# Nanobody mutations against a cytochrome c domain-containing protein

A glutamate stood out on the target, a charged side chain at the edge of a helical surface rich in alanine. The target was a cytochrome c domain-containing protein, and the binder was a nanobody that met this surface with its three CDR loops and part of its framework.

Target sequence: MLCLSMVVILFACNGRDENKASGTDGWLKGDENQKLETIAKQLRGFDMAMVETGYRYQELYWAGKDENWEYASYQAEKIKVAIENGLERRPKRAESAQNFLNVALPEIDRAIASKDTAQFTQAFAALTANCLACHALEKVAYVTVKTPVERQSPVRK

Starting nanobody: EVQLVESGGRLVRTGGSLRLSCAASGRNFIIQQMGWFRQAPGKEREVVAAINWFSGRAWHADFVKGRFTISRDNAKNTVYLQMNSLKPEDTAVYYCAAVTQDPRTGEFKPYWGQGTQVTVSS

A model of the two together, with the target as the first chain:
């Protein structure tokens, strides 16, 4: 009985190296919880998910215009992942995003699967409308969204 | 320019029903989405339901599923909210919203109605 108690105490004492700094030049300081909080702050919020989504939204448009349906499917999936990761960090945004995730993205997935450019154009307009709807609900209606006019990457079909 | 006009808000008893309407009017617009949200005093706005205009696919918030139904009449540029099994917690100002596209420029614009009061009494 006493030997088991002493071993438990010794293991607890040995855990104090957890405060050792981590990362390049020791920028992650403090205990494990403090390091995780620092990393969480560096990931930022939903605004970083919107940076990724904005790029992929433009690529999705051009993929459909190029009839590059595999690339369109890739970008639509990555938009979904970006939004879901952003919602994990900022759950308060989840209600505003539900129509986008559960209606607009599946609609564009169906249009991509049809390989019909007219269906894609209609679904992309609905996706764009859902971008603005969520921005208005989140009190950032000044973040307007417009159908892309210039290509942002060298990807072509 | 697009104008949204809500109608149908009034006082009803718990368990009652109510139908809200919202008509979009103006020139040079294509409706892409319409929806309803609500705001009770001292609370943040919350989405009630939305409908993608051309597909007719709808989404309803969990707190109204099975009780409220959004629908639209394309010919009248009108969205509806059928509200059944009303509870005192449903008391709020209900706002219509739309996202439209200008067919000449391609620009997307959001619009809001002025709201209609729904009051559910015990």
């Amino acid at each position: 009985m006493l030997c088991l108690s002493m071993v438990v105490i010794l293991f607890a004492c040995n855990g104090r190296d957890e405060n050792k700094a981590s990362g390049t030049d020791g920028w992650l300081k403090g205990d494990e919880n403090q390091k995780l909080e620092t990393i969480a702050k560096q990931l930022r919020g939903f605004d970083m998910a919107m940076v990724e989504t904005g790029y992929r939204y433009q690529e999705l448009y051009w993929a459909g215009k190029d009839e590059n349906w595999e690339y369109a499917s890739y970008q639509a999936e990555k938009i979904k992942v970006a939004i879901e990761n952003g919602l994990e960090r900022r759950p308060k945004r989840a209600e505003s995003a539900q129509n986008f995730l559960n209606v607009a993205l599946p609609e564009i997935d169906r249009a991509i699967a049809s390989k019909d450019t007219a269906q894609f154009t209609q679904a992309f307009a609905a996706l764009t409308a859902n971008c603005l709807a969520c921005h208005a609900l989140e009190k950032v209606a000044y973040v307007t969204v417009k159908t892309p006019v210039e290509r942002q990457s060298p990807v072509r079909k | 320019e697009v104008q949204l006009v809500e109608s149908g808000g009034r006082l009803v008893r718990t368990g009652g029903s109510l139908r809200l309407s919202c008509a979009a009017s103006g020139r040079n617009f294509i409706i892409q989405q319409m929806g309803w949200f609500r705001q009770a005093p001292g609370k943040e706005r919350e989405v009630v339901a939305a409908i993608n205009w051309f597909s007719g696919r709808a989404w309803h918030a969990d707190f109204v599923k099975g009780r409220f139904t959004i629908s639209r009449d394309n010919a009248k540029n009108t969205v509806y909210l059928q509200m059944n099994s009303l509870k005192p917690e449903d008391t709020a100002v209900y706002y219509c919203a739309a996202v439209t596209q200008d067919p000449r420029t391609g620009e997307f614009k959001p619009y809001w109605g002025q709201g209609t009061q729904v009051t559910v009494s015990s």

Each mutant was built on the current lead, the best design up to that point, and compared with it. The structures were computed, so every effect on binding is a prediction and none is a measurement.

## Tyrosine in place of Gln32

Tyrosine in place of Gln32, in the binder's CDR1, was predicted to be harmful. The glutamine had rested against target Ala125, whereas the mutant could not be placed on the target with confidence. A rigid aromatic ring may have been hard to accommodate there, but no reliable contacts were available to show it.

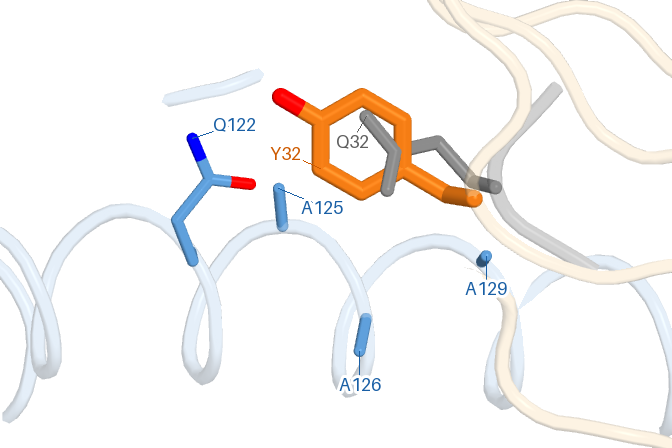
Tyrosine (orange) in place of binder Gln32 (gray), with target Gln122, Ala125, Ala126 and Ala129 in blue. In every panel, a dashed line is a polar contact in that particular model; the discussion ignores those that don't recur across predictions.

## Valine in place of Gln101

With valine in place of Gln101 in CDR3, predicted affinity fell sharply. The glutamine had only grazed target Ala125, and the mutant had no dependable binding geometry. So slight a contact did not explain the loss, although a beta-branched residue might have altered the loop's shape.

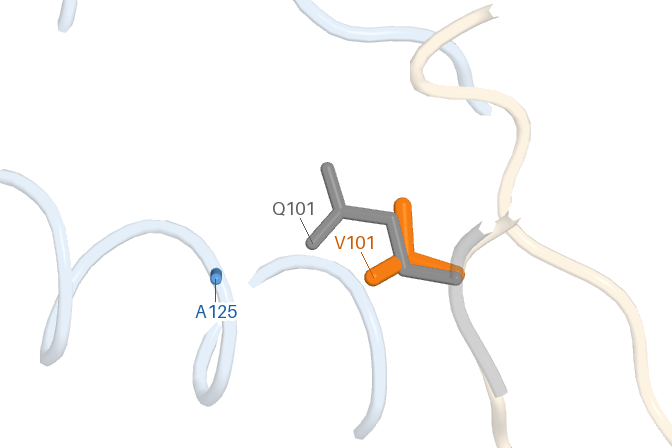
Valine in place of binder Gln101, overlaid on the earlier design's pose beside target Ala125.

## Isoleucine in place of Asn52

Isoleucine in place of Asn52, in CDR2, was predicted to strengthen binding. The asparagine had hydrogen-bonded to target Asn99, Glu107 and Asn130. Isoleucine instead packed against target Val103, Ala104, Glu107 and Ala126, while binder Phe54 gained contact with target Ala123 and Ala126. Covering this largely nonpolar patch was probably worth more than hydrogen bonds that water could also supply. This mutant became the current lead.

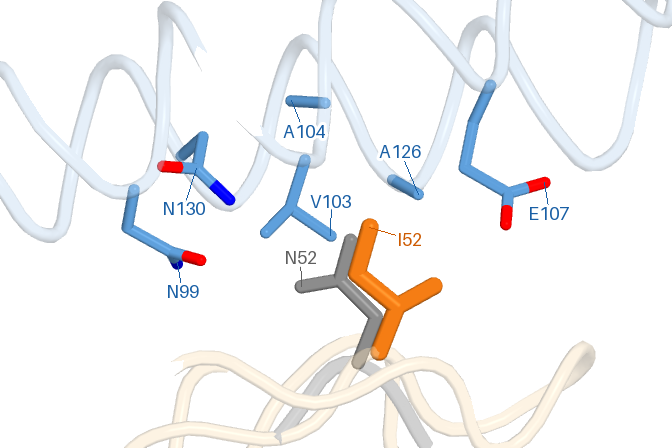
Isoleucine in place of binder Asn52, among target Asn99, Val103, Ala104, Glu107, Ala126 and Asn130.

## Isoleucine in place of Gly106

Isoleucine in place of Gly106, in CDR3, was expected to hurt badly. Both residues merely brushed target Thr147. Elsewhere, the binder's own Glu107 gained contact with target Lys146, and binder Val99 lost target Leu132. Glycine allows backbone angles that isoleucine resists, so the mutation may have distorted the loop.

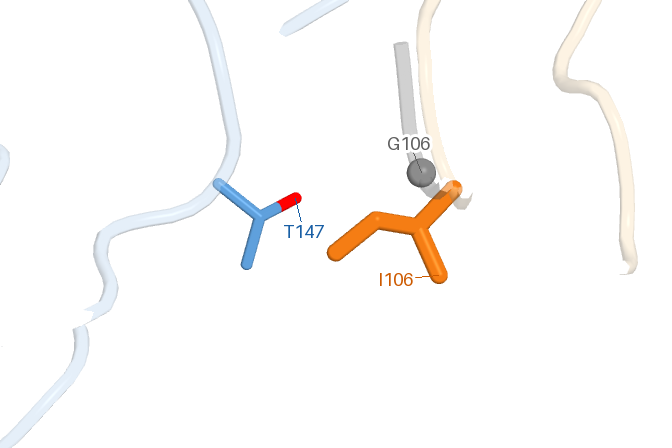
Isoleucine in place of binder Gly106, near target Thr147.

## Methionine in place of Gln32

Methionine in place of Gln32, in CDR1, was predicted to weaken binding greatly. In the current lead, the glutamine lay against target Ala125 and Ala129, but the mutant's placement was uncertain. Since flexible methionine and rigid tyrosine both fared poorly, glutamine's polar amide may have mattered more than its flexibility.

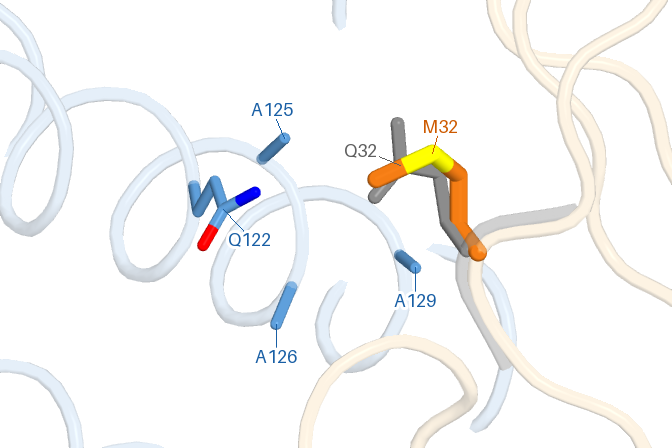
Methionine in place of binder Gln32, with target Gln122, Ala125, Ala126 and Ala129.

## Methionine in place of Pro110

Predicted affinity rose with methionine in place of Pro110 in CDR3. Proline had touched target Leu132, whereas methionine reached target Ala133 and Ala136. Binder Glu44 also gained a salt bridge to target Lys139, and binder Ile52 lost contact with target Ala104. A long, pliable nonpolar chain plausibly suited the shallow surface over these alanines. The mutation was carried forward alongside Ile52.

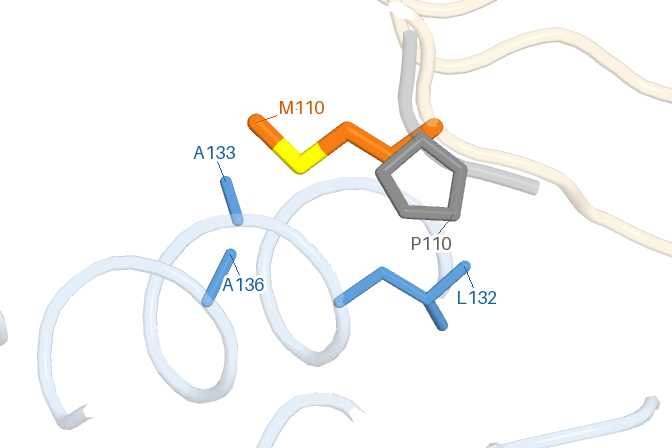
Methionine in place of binder Pro110, beside target Leu132, Ala133 and Ala136.

## Glutamine in place of Trp59

Glutamine in place of Trp59, in CDR2, was predicted to be harmless but brought no gain. Tryptophan had covered target Gln98, Asn99 and Val103, while glutamine met target Asn99 and Asn102. Binder Ile52 regained target Ala104 and lost target Glu107. This mostly polar stretch apparently did not require a large ring, and the current lead was unchanged.

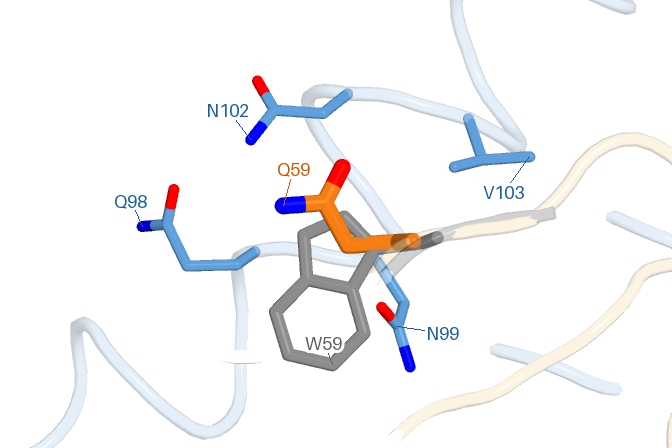
Glutamine in place of binder Trp59, with target Gln98, Asn99, Asn102 and Val103.

## Histidine in place of Ala50

Histidine in place of Ala50, in CDR2, left predicted affinity about the same. Alanine had scarcely reached target Asn99, and histidine settled against it. There seemed to be room for a larger residue but little reward for filling it, so alanine stayed.

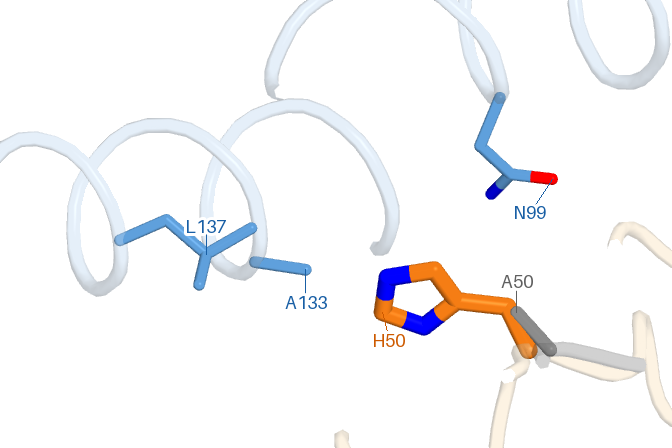
Histidine in place of binder Ala50, with target Asn99, Ala133 and Leu137.

## Tyrosine in place of Gln33

Tyrosine in place of Gln33, in CDR1, was predicted to be helpful. A hydrogen bond to target Asn130 gave way to packing against target Asn130 and Ala133. Binder Ile52 lost contact with target Glu107, and binder Phe108 with target Ala129 and Leu132. The broad ring's fit against the helix appeared to outweigh those losses, and Tyr33 joined the current lead.

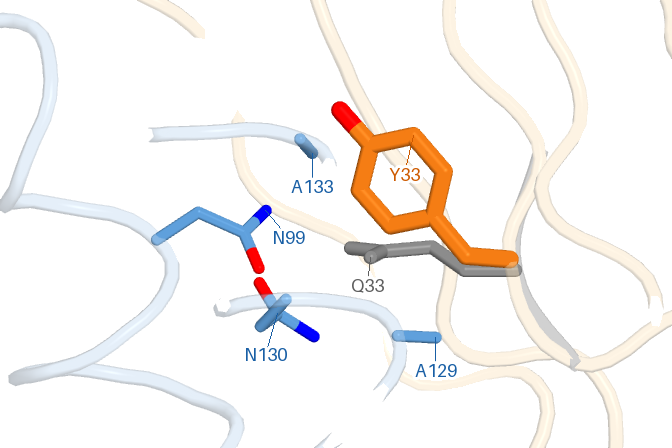
Tyrosine in place of binder Gln33, with target Asn99, Ala129, Asn130 and Ala133.

## Serine in place of Ile52

Predicted affinity fell with serine in place of Ile52 in CDR2. Serine hydrogen-bonded to target Glu107 but gave up isoleucine's packing against target Val103, Ala104 and Ala126. Binder Phe54 lost target Ala123 and Ala126, and binder Arg57 lost its salt bridge to target Glu107. As with asparagine, a polar residue here seemed to leave both the nonpolar patch and the neighboring phenylalanine poorly packed.

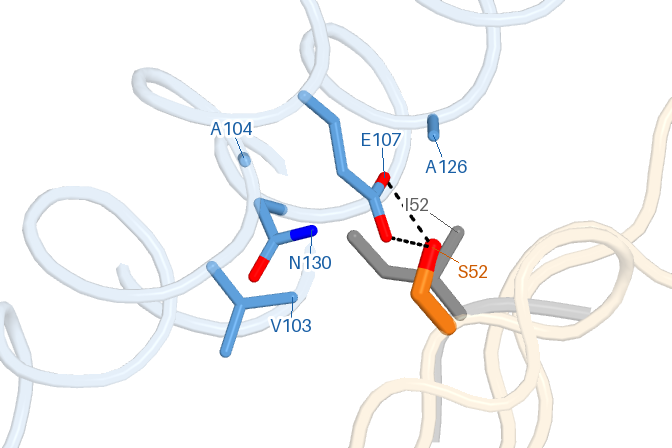
Serine in place of binder Ile52, among target Val103, Ala104, Glu107, Ala126 and Asn130.

## Tyrosine in place of Arg57

Tyrosine in place of Arg57, in CDR2, was predicted to be very harmful. Arginine had lain against target Glu107 and Arg110, forming a salt bridge with the glutamate despite the like charge nearby. Tyrosine hydrogen-bonded to the backbone of target Asn102 and contacted target Val103, Pro106 and Arg110.

Binder Tyr33, Ile52 and Trp59 gained contacts, while binder Val47 lost target Leu137 and binder Phe54 lost target Ala126. The new interactions apparently could not make up for the missing charge pair and the lost packing.

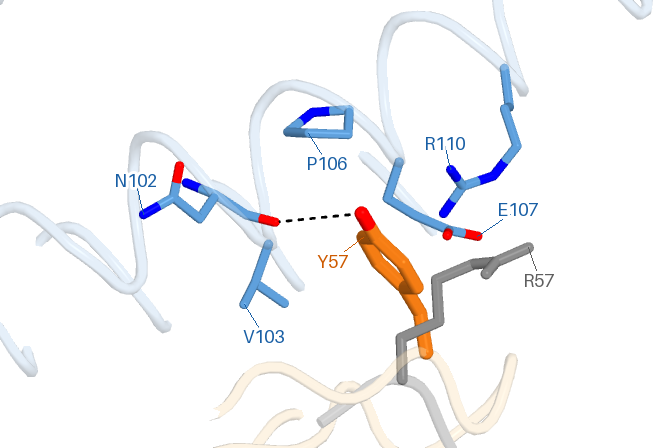
Tyrosine in place of binder Arg57, with target Asn102, Val103, Pro106, Glu107 and Arg110.

## Tryptophan in place of Val99

Tryptophan in place of Val99, in CDR3, was expected to hurt severely. Valine had sat against target Ala129 and Leu132. Tryptophan met target Leu132 and Ala133, and binder Met110 lost its own contact with Ala133. Although binder Tyr33 gained a hydrogen bond and packing with target Asn99, and binder Phe108 regained target Leu132, the bulky ring may have crowded a space better suited to valine.

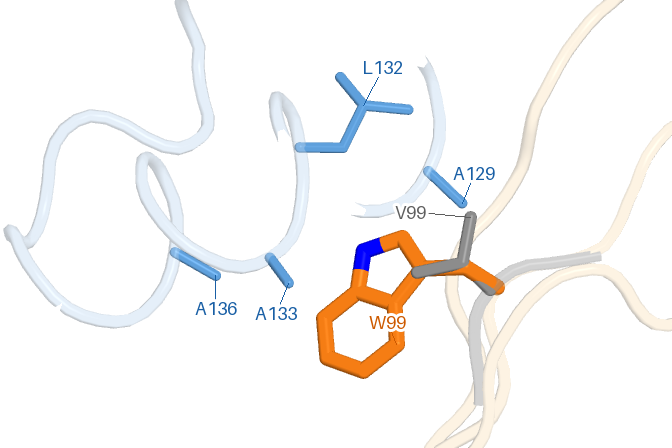
Tryptophan in place of binder Val99, with target Ala129, Leu132, Ala133 and Ala136.

## Asparagine in place of Phe108

With asparagine in place of Phe108 in CDR3, predicted affinity fell steeply. The ring had rested on target Ala125 and Thr128, whereas asparagine hydrogen-bonded to the backbone of target Val145, in a loop. Binder Gln32 also lost target Ala125. The polar bond was probably a poor substitute for nonpolar cover over the helix.

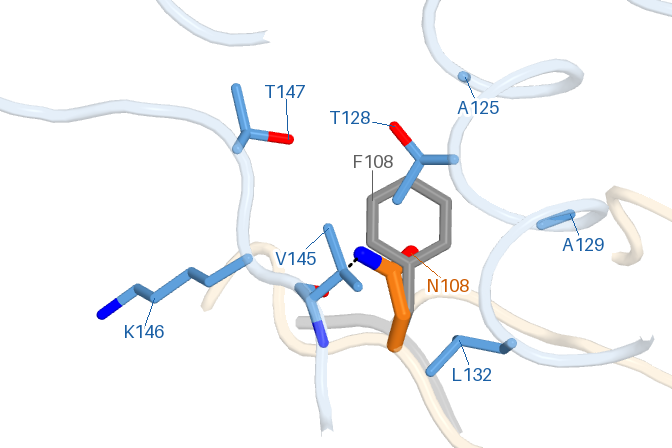
Asparagine in place of binder Phe108, with target residues including Ala125, Thr128 and Val145.

## Valine in place of Ala58

Valine in place of Ala58, in CDR2, was expected neither to help nor to hurt. Both residues made only marginal contact with target Val103, so the added bulk probably had little to act on. The mutation was not kept.

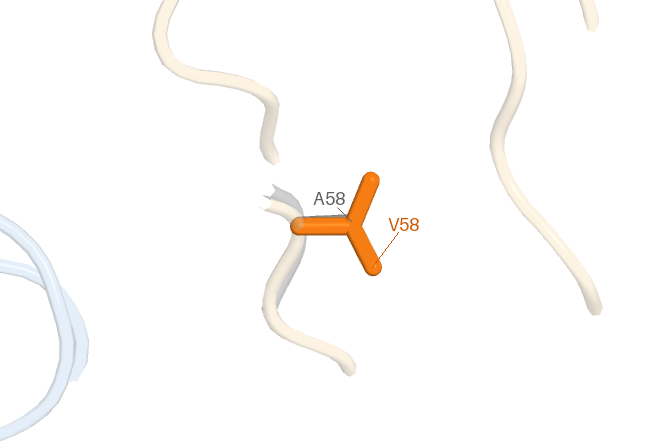
Valine in place of binder Ala58, with no target residue near enough to be drawn.

## Glutamate in place of Phe108

Glutamate in place of Phe108, in CDR3, was predicted to weaken binding drastically. Phenylalanine had covered target Ala125 and Thr128, but no trustworthy arrangement emerged for the mutant. Together with the asparagine result, this suggested a need for a nonpolar side chain, and burying a charge may have added a further cost.

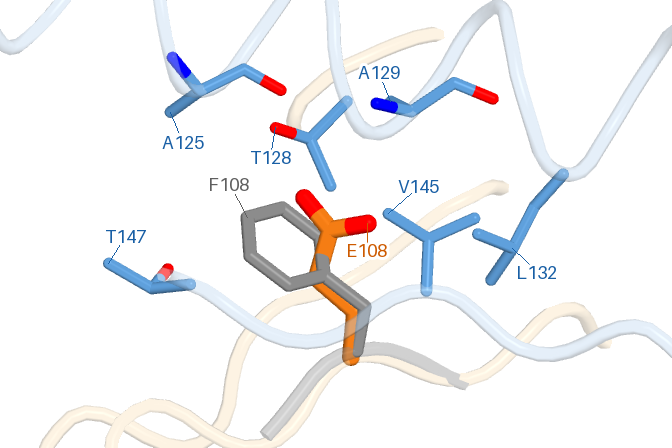
Glutamate in place of binder Phe108, overlaid on the earlier design's pose near target Ala125, Thr128, Ala129 and Leu132.

## The design with Tyr33, Ile52 and Met110

The best design overall carried tyrosine in place of Gln33, isoleucine in place of Asn52 and methionine in place of Pro110. Its predicted binding was far better than that of the starting nanobody, and its interface was modeled with confidence.

Final nanobody: EVQLVESGGRLVRTGGSLRLSCAASGRNFIIQYMGWFRQAPGKEREVVAAIIWFSGRAWHADFVKGRFTISRDNAKNTVYLQMNSLKPEDTAVYYCAAVTQDPRTGEFKMYWGQGTQVTVSS

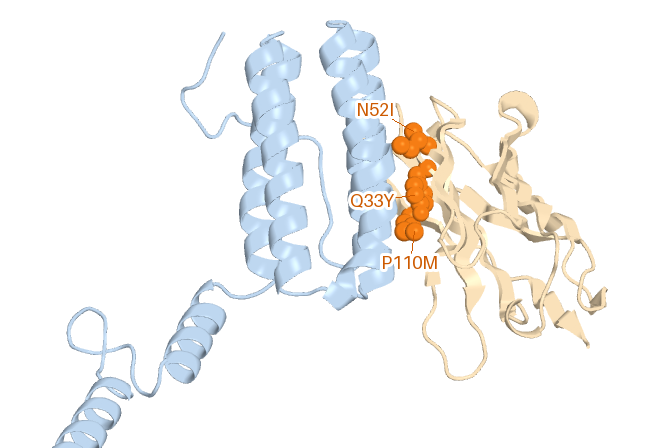
The whole final complex, with the target pale blue, the binder pale orange, and binder Tyr33, Ile52 and Met110 as orange spheres.

## What the predictions favored against this target

The predictions favored nonpolar and aromatic side chains fitted to the target's alanine-rich helices. On the binder, that meant an aliphatic residue at 52 over target Val103, Ala104 and Ala126, a ring at 33 against target Asn130 and Ala133, and a flexible nonpolar chain at 110 reaching target Ala133 and Ala136. They also favored keeping the binder's aromatic Phe108, compact Val99 and positively charged Arg57, the partner of target Glu107.

Binder Phe54 extended the packing, framework Phe37 and Val47 covered target Leu137, and framework Glu44 paired with target Lys139, though none of these was mutated. Binder positions 50, 58 and 59 each tolerated the one alternative tried.

The changes to avoid in the binder were polar residues at 52 or 108, a bulky ring at 99 and loss of the charge at 57. Its Gln32, Gln101 and Gly106 also seemed best left alone despite their modest contacts. Across this site, the predictions favored snug packing over extra hydrogen bonds, with the salt bridge to target Glu107 kept intact.